Biochemist: The target is glutathione transferase from Ancylostoma ceylanicum, with this sequence: MAGEKGLDMMTIRVFHDAVQYKLTYFNGRGRAECARQDNLKKDVLLPARDKFFGFLTKFLKKNSSGFLVGDSVTWVDLLIAEHVSSMQSKVPEYLEGFPEVKAHMEKVHSIPKIKKWIESRPASDY

The starting design is a 65-residue minibinder: SIIESFYISISRRYGSETAKPYIAFFKAVLKLIEEDDDPDDFTPEDALNIILVQAELFGKEEESN

Where do they meet?

Structural biologist: The binder lays three helices and an acidic loop against a mostly helical surface. Helix 1 runs past target Phe15, His16 and Leu23. Helix 2 covers a hydrophobic patch that includes target Phe52, Phe55, Phe59, Val76 and Ile80. The loop after it faces target Lys51, Lys58 and Lys62, and helix 3 extends past target Val44 and Leu45 toward Arg36 and Lys90.

All structures and effects here come from computation, with nothing measured at the bench. Each mutant is compared with its parent, the best design up to that point.

Biochemist: What happens with Pro21→Ile and Glu56→Pro?

Structural biologist: The pair is expected to reduce affinity, so the starting design stays the parent. Binder position 21, in helix 2, has no lasting target contact either way. In helix 3, Glu56 forms a salt bridge with target Arg36, whereas the proline rests against target Leu23 and Phe26. Losing the charge pair and putting proline into a helix could both hurt.

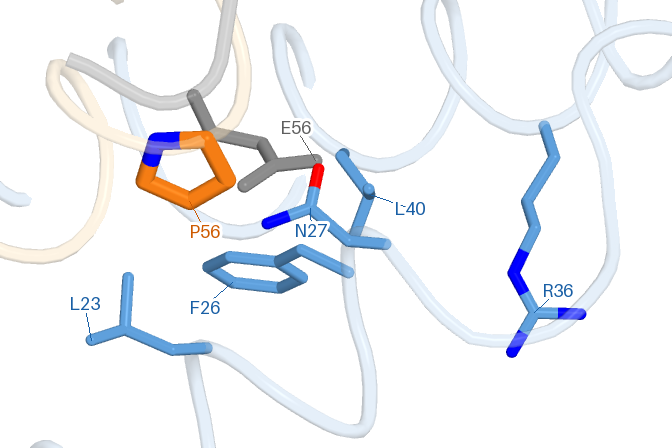
Binder Glu56→Pro near target Leu23, Phe26 and Arg36, with the old side chain gray, the new one orange and target residues blue. Only one of the repeated predictions is pictured each time, with dashes for its possible hydrogen bonds; some don't hold up in repeat predictions, and the text doesn't count them.

Biochemist: And Phe26→Lys with Asp40→Tyr?

Structural biologist: This mutant is expected to reduce affinity sharply. Binder Phe26 in helix 2 lies against target Phe15, while the lysine meets target Leu7 instead. In the loop, Tyr40 gives up the aspartate's salt bridge to target Lys58 and finds no steady partner. The binder also shifts on the target. Either lost interaction might contribute, and neither mutation is kept.

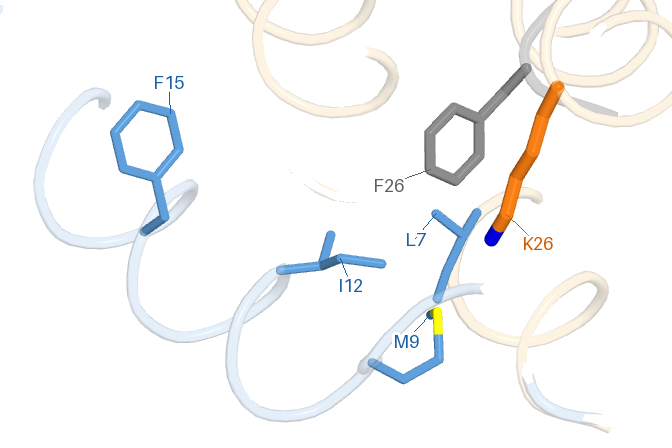
Binder Phe26→Lys beside target Leu7 and Phe15.

Biochemist: How about Leu48→Met and Phe58→Ala?

Structural biologist: Together they are expected to enhance affinity, and this mutant becomes the parent. Both lie in helix 3. Met48 keeps the leucine's contact with target Phe15 but not Val19, and Ala58 loses the phenylalanine's packing against target Lys90 and Val91. Elsewhere, binder Ala28, Asp40 and Lys60 gain contacts with target Trp75, Phe55 and Glu33, respectively. Perhaps the binder settles more comfortably, but the local losses don't explain the gain.

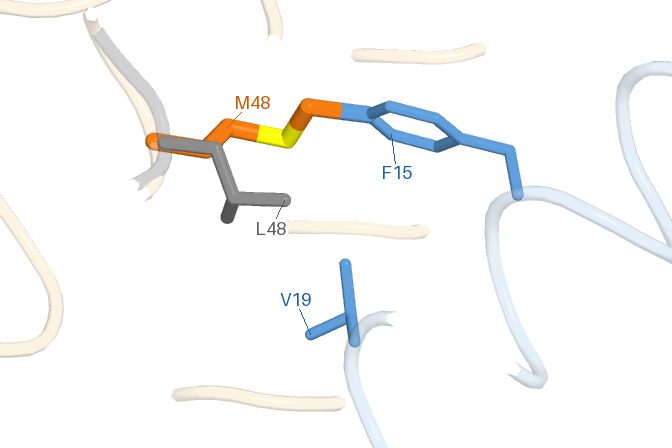
Binder Leu48→Met with target Phe15 and Val19.

Biochemist: What do Phe25→Glu and Leu32→Val do?

Structural biologist: A large reduction in affinity is expected, and both are dropped. These helix 2 residues face the hydrophobic patch. Binder Phe25 touches target Phe52, Ile80 and His83, of which glutamate retains only His83. Valine at 32 still meets target Phe55 and Phe59 but, unlike leucine, falls short of Leu68, Val76 and Ile80. The pair probably leaves the patch underfilled while placing a charge in oily surroundings.

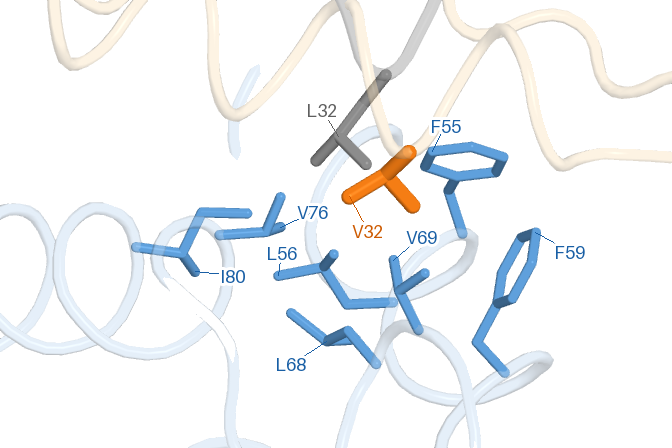
Binder Leu32→Val among target Phe55, Phe59, Leu68, Val76 and Ile80.

Biochemist: What about Ser1→Asn with Pro39→Ala?

Structural biologist: They are expected to reduce affinity, so the parent stands. Binder Ser1 only grazes target Glu4, as Pro39 does target Lys58, and neither replacement holds a contact. Nearby, binder Asp37 loses its salt bridge to target Lys62, and Asp38 loses its backbone hydrogen bond to target Lys58. The rigid proline may help shape that loop.

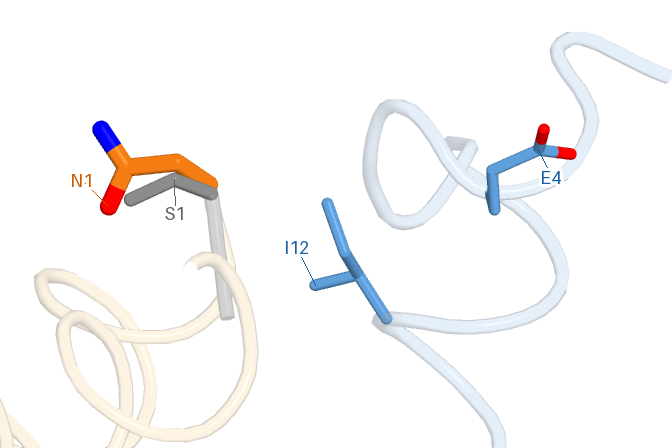
Binder Ser1→Asn near target Glu4 and Ile12.

Biochemist: Suppose Met48→Leu is paired with Lys60→Asp?

Structural biologist: Reduced affinity is expected, and Met48 and Lys60 stay. Either residue at binder position 48 touches target Phe15. Farther along helix 3, Lys60 lies against target Glu33 but near the positive Arg36. Aspartate forms a salt bridge with that arginine, yet brings its negative charge close to target Glu33. One repulsion seems to replace another, though the return to leucine could also be responsible.

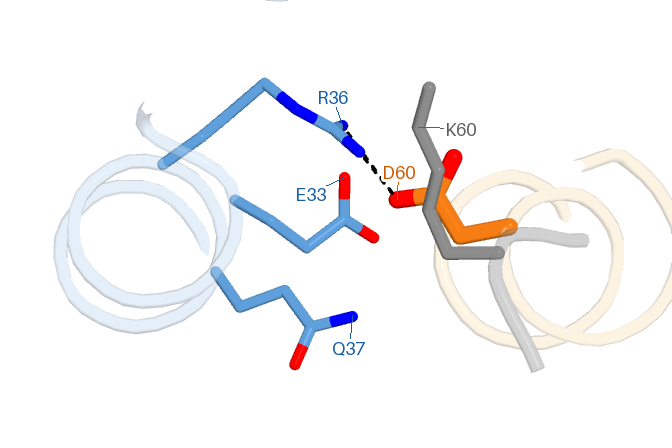
Binder Lys60→Asp with target Glu33, Arg36 and Gln37.

Biochemist: And Leu32→His with Leu52→Trp?

Structural biologist: That combination is expected to reduce affinity greatly and is set aside. In the parent, Leu32 nestles among target Phe55, Phe59, Leu68, Val76 and Ile80, while Leu52 in helix 3 meets target Lys22, Leu23 and Phe26. The mutant cannot be placed reliably, so its contacts are unknown. Histidine may be too polar for its pocket, or tryptophan too bulky.

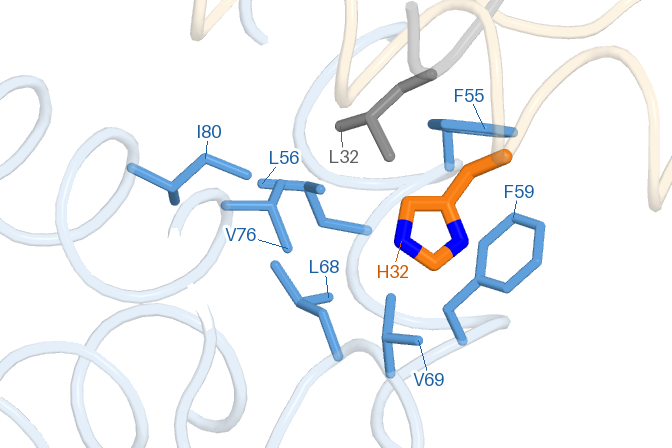
Binder Leu32→His with target Phe55, Phe59, Leu68 and Ile80.

Biochemist: How do Asp38→Glu and Glu45→Ser fare?

Structural biologist: Affinity is expected to stay about the same, and the parent is retained. Binder Glu38 preserves the hydrogen bond to target Lys58, reasonably enough for a bond made through the backbone, although the packing there goes. Position 45 in helix 3 merely swaps a glancing contact with target Lys22 for one with Phe15.

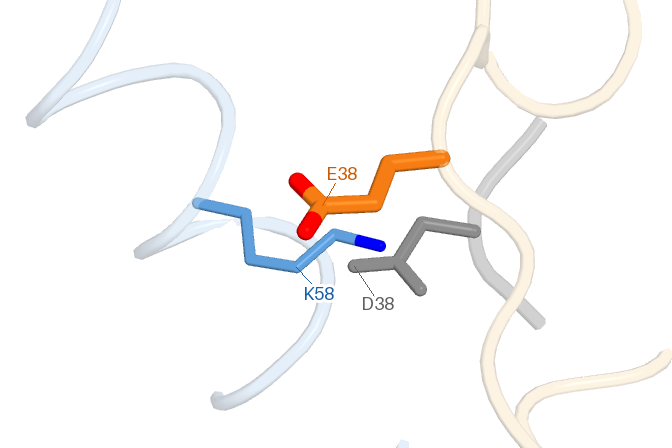
Binder Asp38→Glu beside target Lys58.

Biochemist: What comes of Lys31→Ala and Glu35→Ile?

Structural biologist: Enhanced affinity is expected, and both pass into the new parent. In helix 2, Ala31 keeps the lysine's contact with target Trp75 while letting go of Val76. Binder Glu35 touches target Phe59, and isoleucine reaches Val69 as well. A branched hydrocarbon plausibly suits those nonpolar neighbours better than a carboxylate, but the credit belongs to the pair.

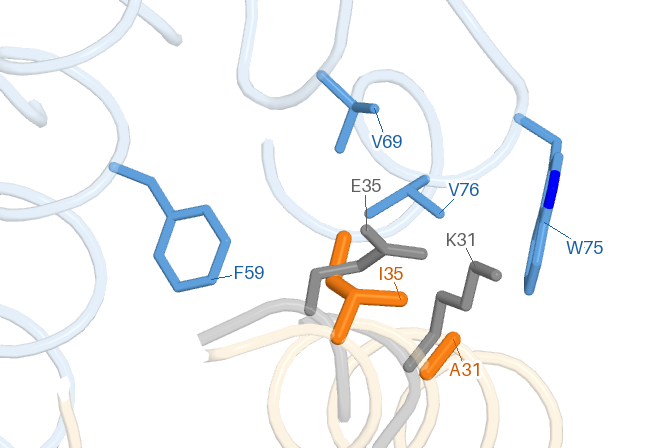
Binder Lys31→Ala and Glu35→Ile with target Phe59, Val69, Trp75 and Val76.

Biochemist: And Ala28→Asn with Pro39→Glu?

Structural biologist: These are expected to reduce affinity and are not kept. Binder Ala28 in helix 2 fits against target Trp75, Val76 and Leu79. Asparagine loses the tryptophan contact, as does binder Ala31, suggesting that a larger, polar group disturbs a close fit. Glu39 also lacks the proline's light touch on target Lys58, so the loop may share the cost.

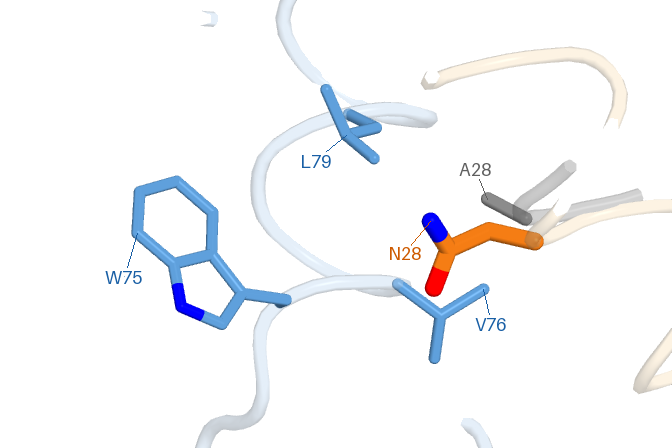
Binder Ala28→Asn facing target Trp75, Val76 and Leu79.

Biochemist: What of Ile35→Tyr and Gln54→Lys?

Structural biologist: They are expected to reduce affinity substantially, leaving the parent in place. The binder moves, and Tyr35 meets target Phe55 instead of Phe59 and Val69. In helix 3, Gln54 hydrogen-bonds to target His83 and lies against Met87, whereas lysine makes no stable contact. The ring's bulk, the lost hydrogen bond or both could be behind this.

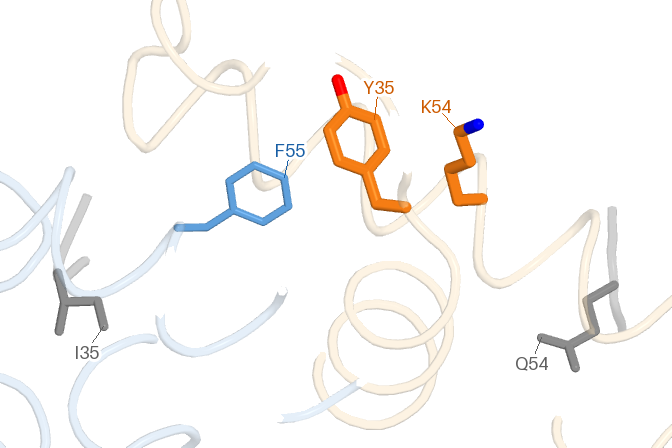
Binder Ile35→Tyr and Gln54→Lys with target Phe55, the parent overlaid on the mutant's pose.

Biochemist: How does Phe25→His with Val53→Glu compare?

Structural biologist: Much weaker affinity is expected, so neither is adopted. Binder Phe25 normally sits against target Phe52, Ile80 and His83, and Val53 in helix 3 against target Val44 and Leu45. No trustworthy arrangement emerges for the mutant. Both mutations bring polar groups to largely nonpolar surfaces, where shedding water would probably be costly.

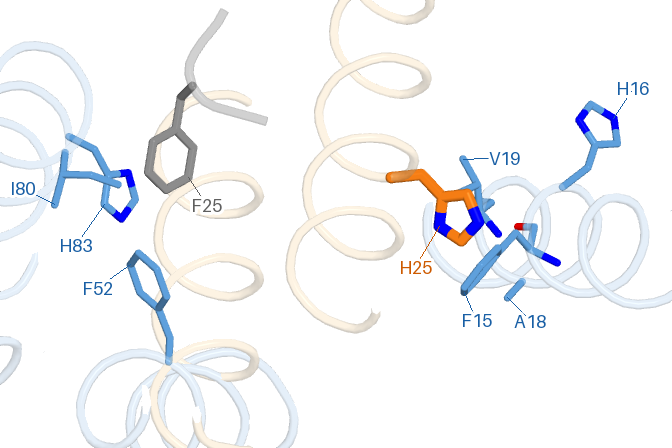
Binder Phe25→His, laid onto the parent's pose, with target Phe52, Ile80 and His83.

Biochemist: And Tyr14→Glu with Lys60→Arg?

Structural biologist: This pair is expected to reduce affinity and is discarded. Tyr14 in helix 1 just brushes target Leu23, and glutamate has no steady partner. Binder Arg60 loses the lysine's packing against target Glu33 while staying near target Arg36, so it may keep the repulsion without the compensating contact.

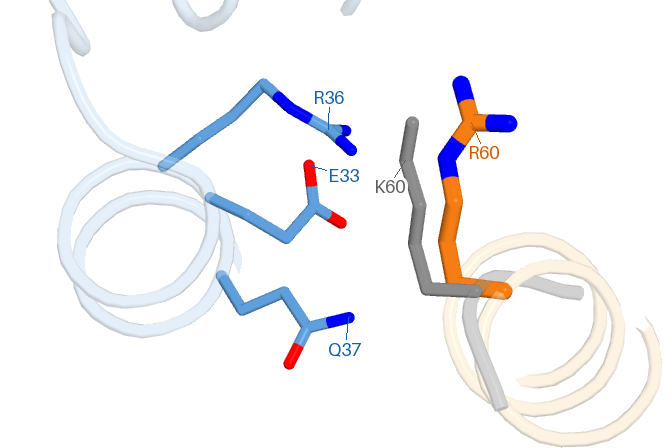
Binder Lys60→Arg near target Glu33, Arg36 and Gln37.

Biochemist: What about Tyr14→Val with Ala31→Leu?

Structural biologist: Essentially unchanged affinity is expected, and the parent remains. Val14 loses the faint contact with target Leu23, and Leu31 skims target Val76 where alanine rested on Trp75. The binder shifts, and its Ser9 loses a hydrogen bond to target Gln20. The contacts don't explain why this costs so little.

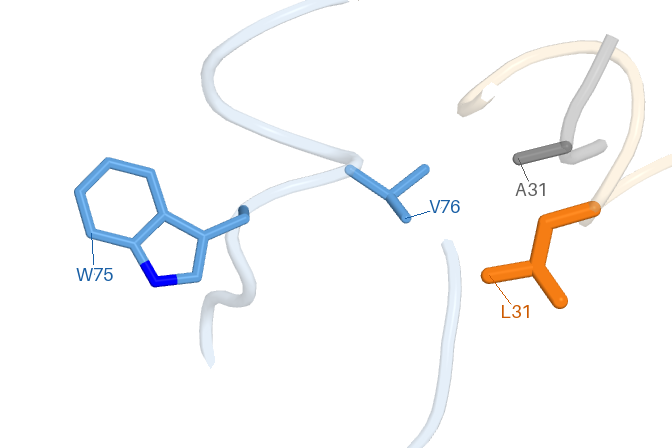
Binder Ala31→Leu beside target Trp75 and Val76.

Biochemist: What follows from Phe25→Glu and Leu52→Pro?

Structural biologist: A steep reduction in affinity is expected, and both are left behind. The parent's Phe25 engages target Phe52, Ile80 and His83, and its Leu52 engages target Val19, Leu23 and Phe26. The mutant has no dependable bound structure. Burying a charge is one plausible cause, and another is proline disrupting helix 3, since it cannot donate a backbone hydrogen bond.

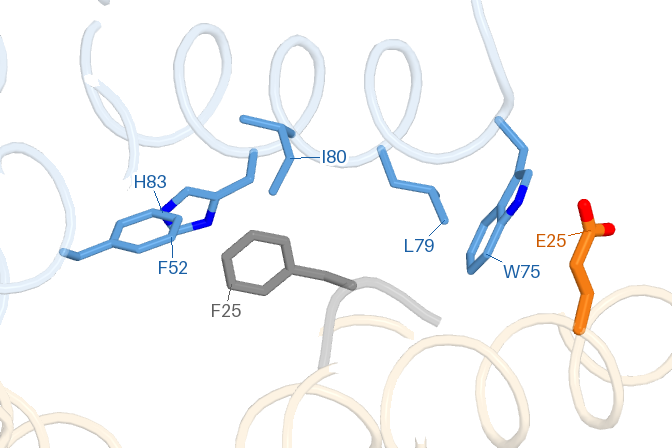
Binder Phe25→Glu, superimposed on the parent's pose, with target Phe52, Ile80 and His83.

Biochemist: And Phe6→Met with Asp41→Ile?

Structural biologist: They are expected to reduce affinity, so the parent holds. In helix 1, Phe6 touches target Val19, while methionine meets Phe15 instead. Binder Asp41 lies against target Lys51, but isoleucine only skirts that residue and target Lys58. The salt bridge from binder Asp37 to target Lys62 also goes, which hints at a disturbed loop.

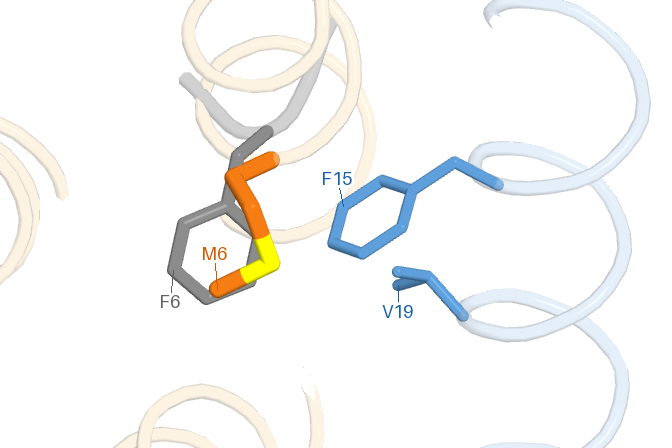
Binder Phe6→Met with target Phe15 and Val19.

Biochemist: How about Phe42→Leu and Ala58→Leu?

Structural biologist: Here reduced affinity is expected, and neither carries forward. In the loop, Leu42 meets the same target residues as phenylalanine: Lys51, Phe52 and Phe55. Binder Leu58 packs against target Ser86 and Lys90, where alanine hardly reached the lysine. Yet binder Asp37 and Asp38 lose their bonds to target Lys62 and Lys58. The aromatic ring may support the loop better, though its effect isn't isolated.

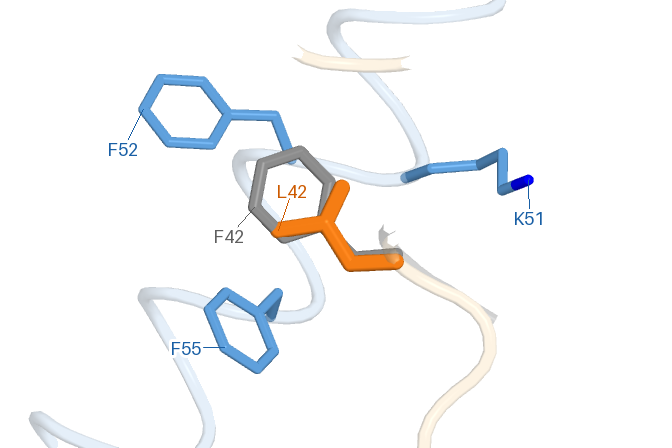
Binder Phe42→Leu against target Lys51, Phe52 and Phe55.

Biochemist: What happens with Asp38→Glu and Phe42→His?

Structural biologist: This mutant is expected to reduce affinity severely and is rejected. Its placement is too uncertain to tell whether position 38 still holds target Lys58, or position 42 target Lys51, Phe52 and Phe55. Since Asp38→Glu is tolerated in another pairing, suspicion falls on histidine, a polar ring facing the target's phenylalanines.

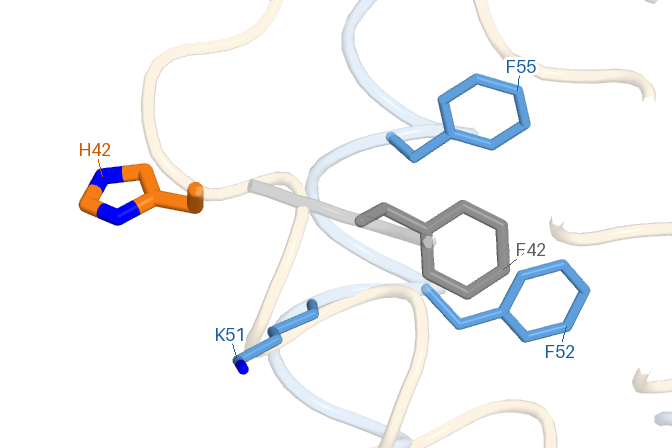
Binder Phe42→His, laid onto the parent's pose, with target Lys51, Phe52 and Phe55.

Biochemist: And Ser9→Asn with Ile35→Glu?

Structural biologist: The two are expected to reduce affinity, and the parent is kept. In helix 1, Asn9 trades the serine's hydrogen bond to target Gln20 for contact with Phe15. Binder Glu35 keeps target Phe59 but loses Val69, and the neighbouring loop sheds contacts too. That fits a preference for isoleucine at 35, although position 9 may contribute.

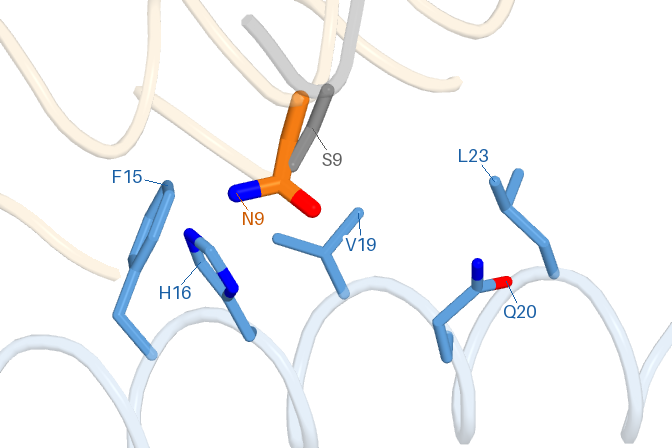
Binder Ser9→Asn near target Phe15, His16 and Gln20.

Biochemist: Which design comes out best overall?

Structural biologist: The one carrying Lys31→Ala, Glu35→Ile, Leu48→Met and Phe58→Ala. Together these are expected to enhance affinity greatly over the start, and the interface is predicted with confidence. Its sequence is: SIIESFYISISRRYGSETAKPYIAFFKAVLALIEIDDDPDDFTPEDAMNIILVQAELAGKEEESN

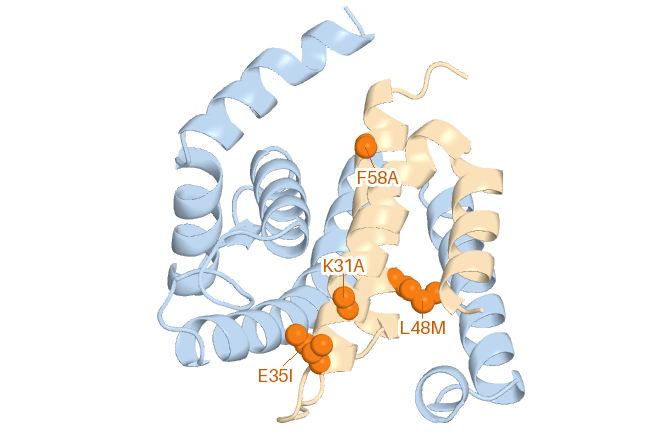
The final complex, with the target pale blue, the binder pale orange and side chains that differ from the start as orange spheres.

Biochemist: So what does this target want from a binder?

Structural biologist: The predictions favor well-fitted nonpolar side chains over the target's hydrophobic patch, though paired mutations make each assignment an inference. That means binder Phe25 against target Phe52 and Ile80, Leu32 reaching target Leu68 and Val76, Phe42 beside target Phe55, and Ile35 on target Phe59 and Val69, with a small alanine at binder position 28. Along helix 3, they favor hydrophobic Met48, Leu52 and Val53, a small residue at 58, and Gln54 and Glu56 as polar partners for target His83 and Arg36. They also favor keeping the acidic loop, with its Pro39, against the target's lysines.

The changes to avoid are polar or charged groups at binder positions 25, 32, 42 and 53, prolines within helix 3, and aspartate or arginine in place of Lys60. Binder positions 14, 31, 38 and 45 appear to tolerate at least some substitutions.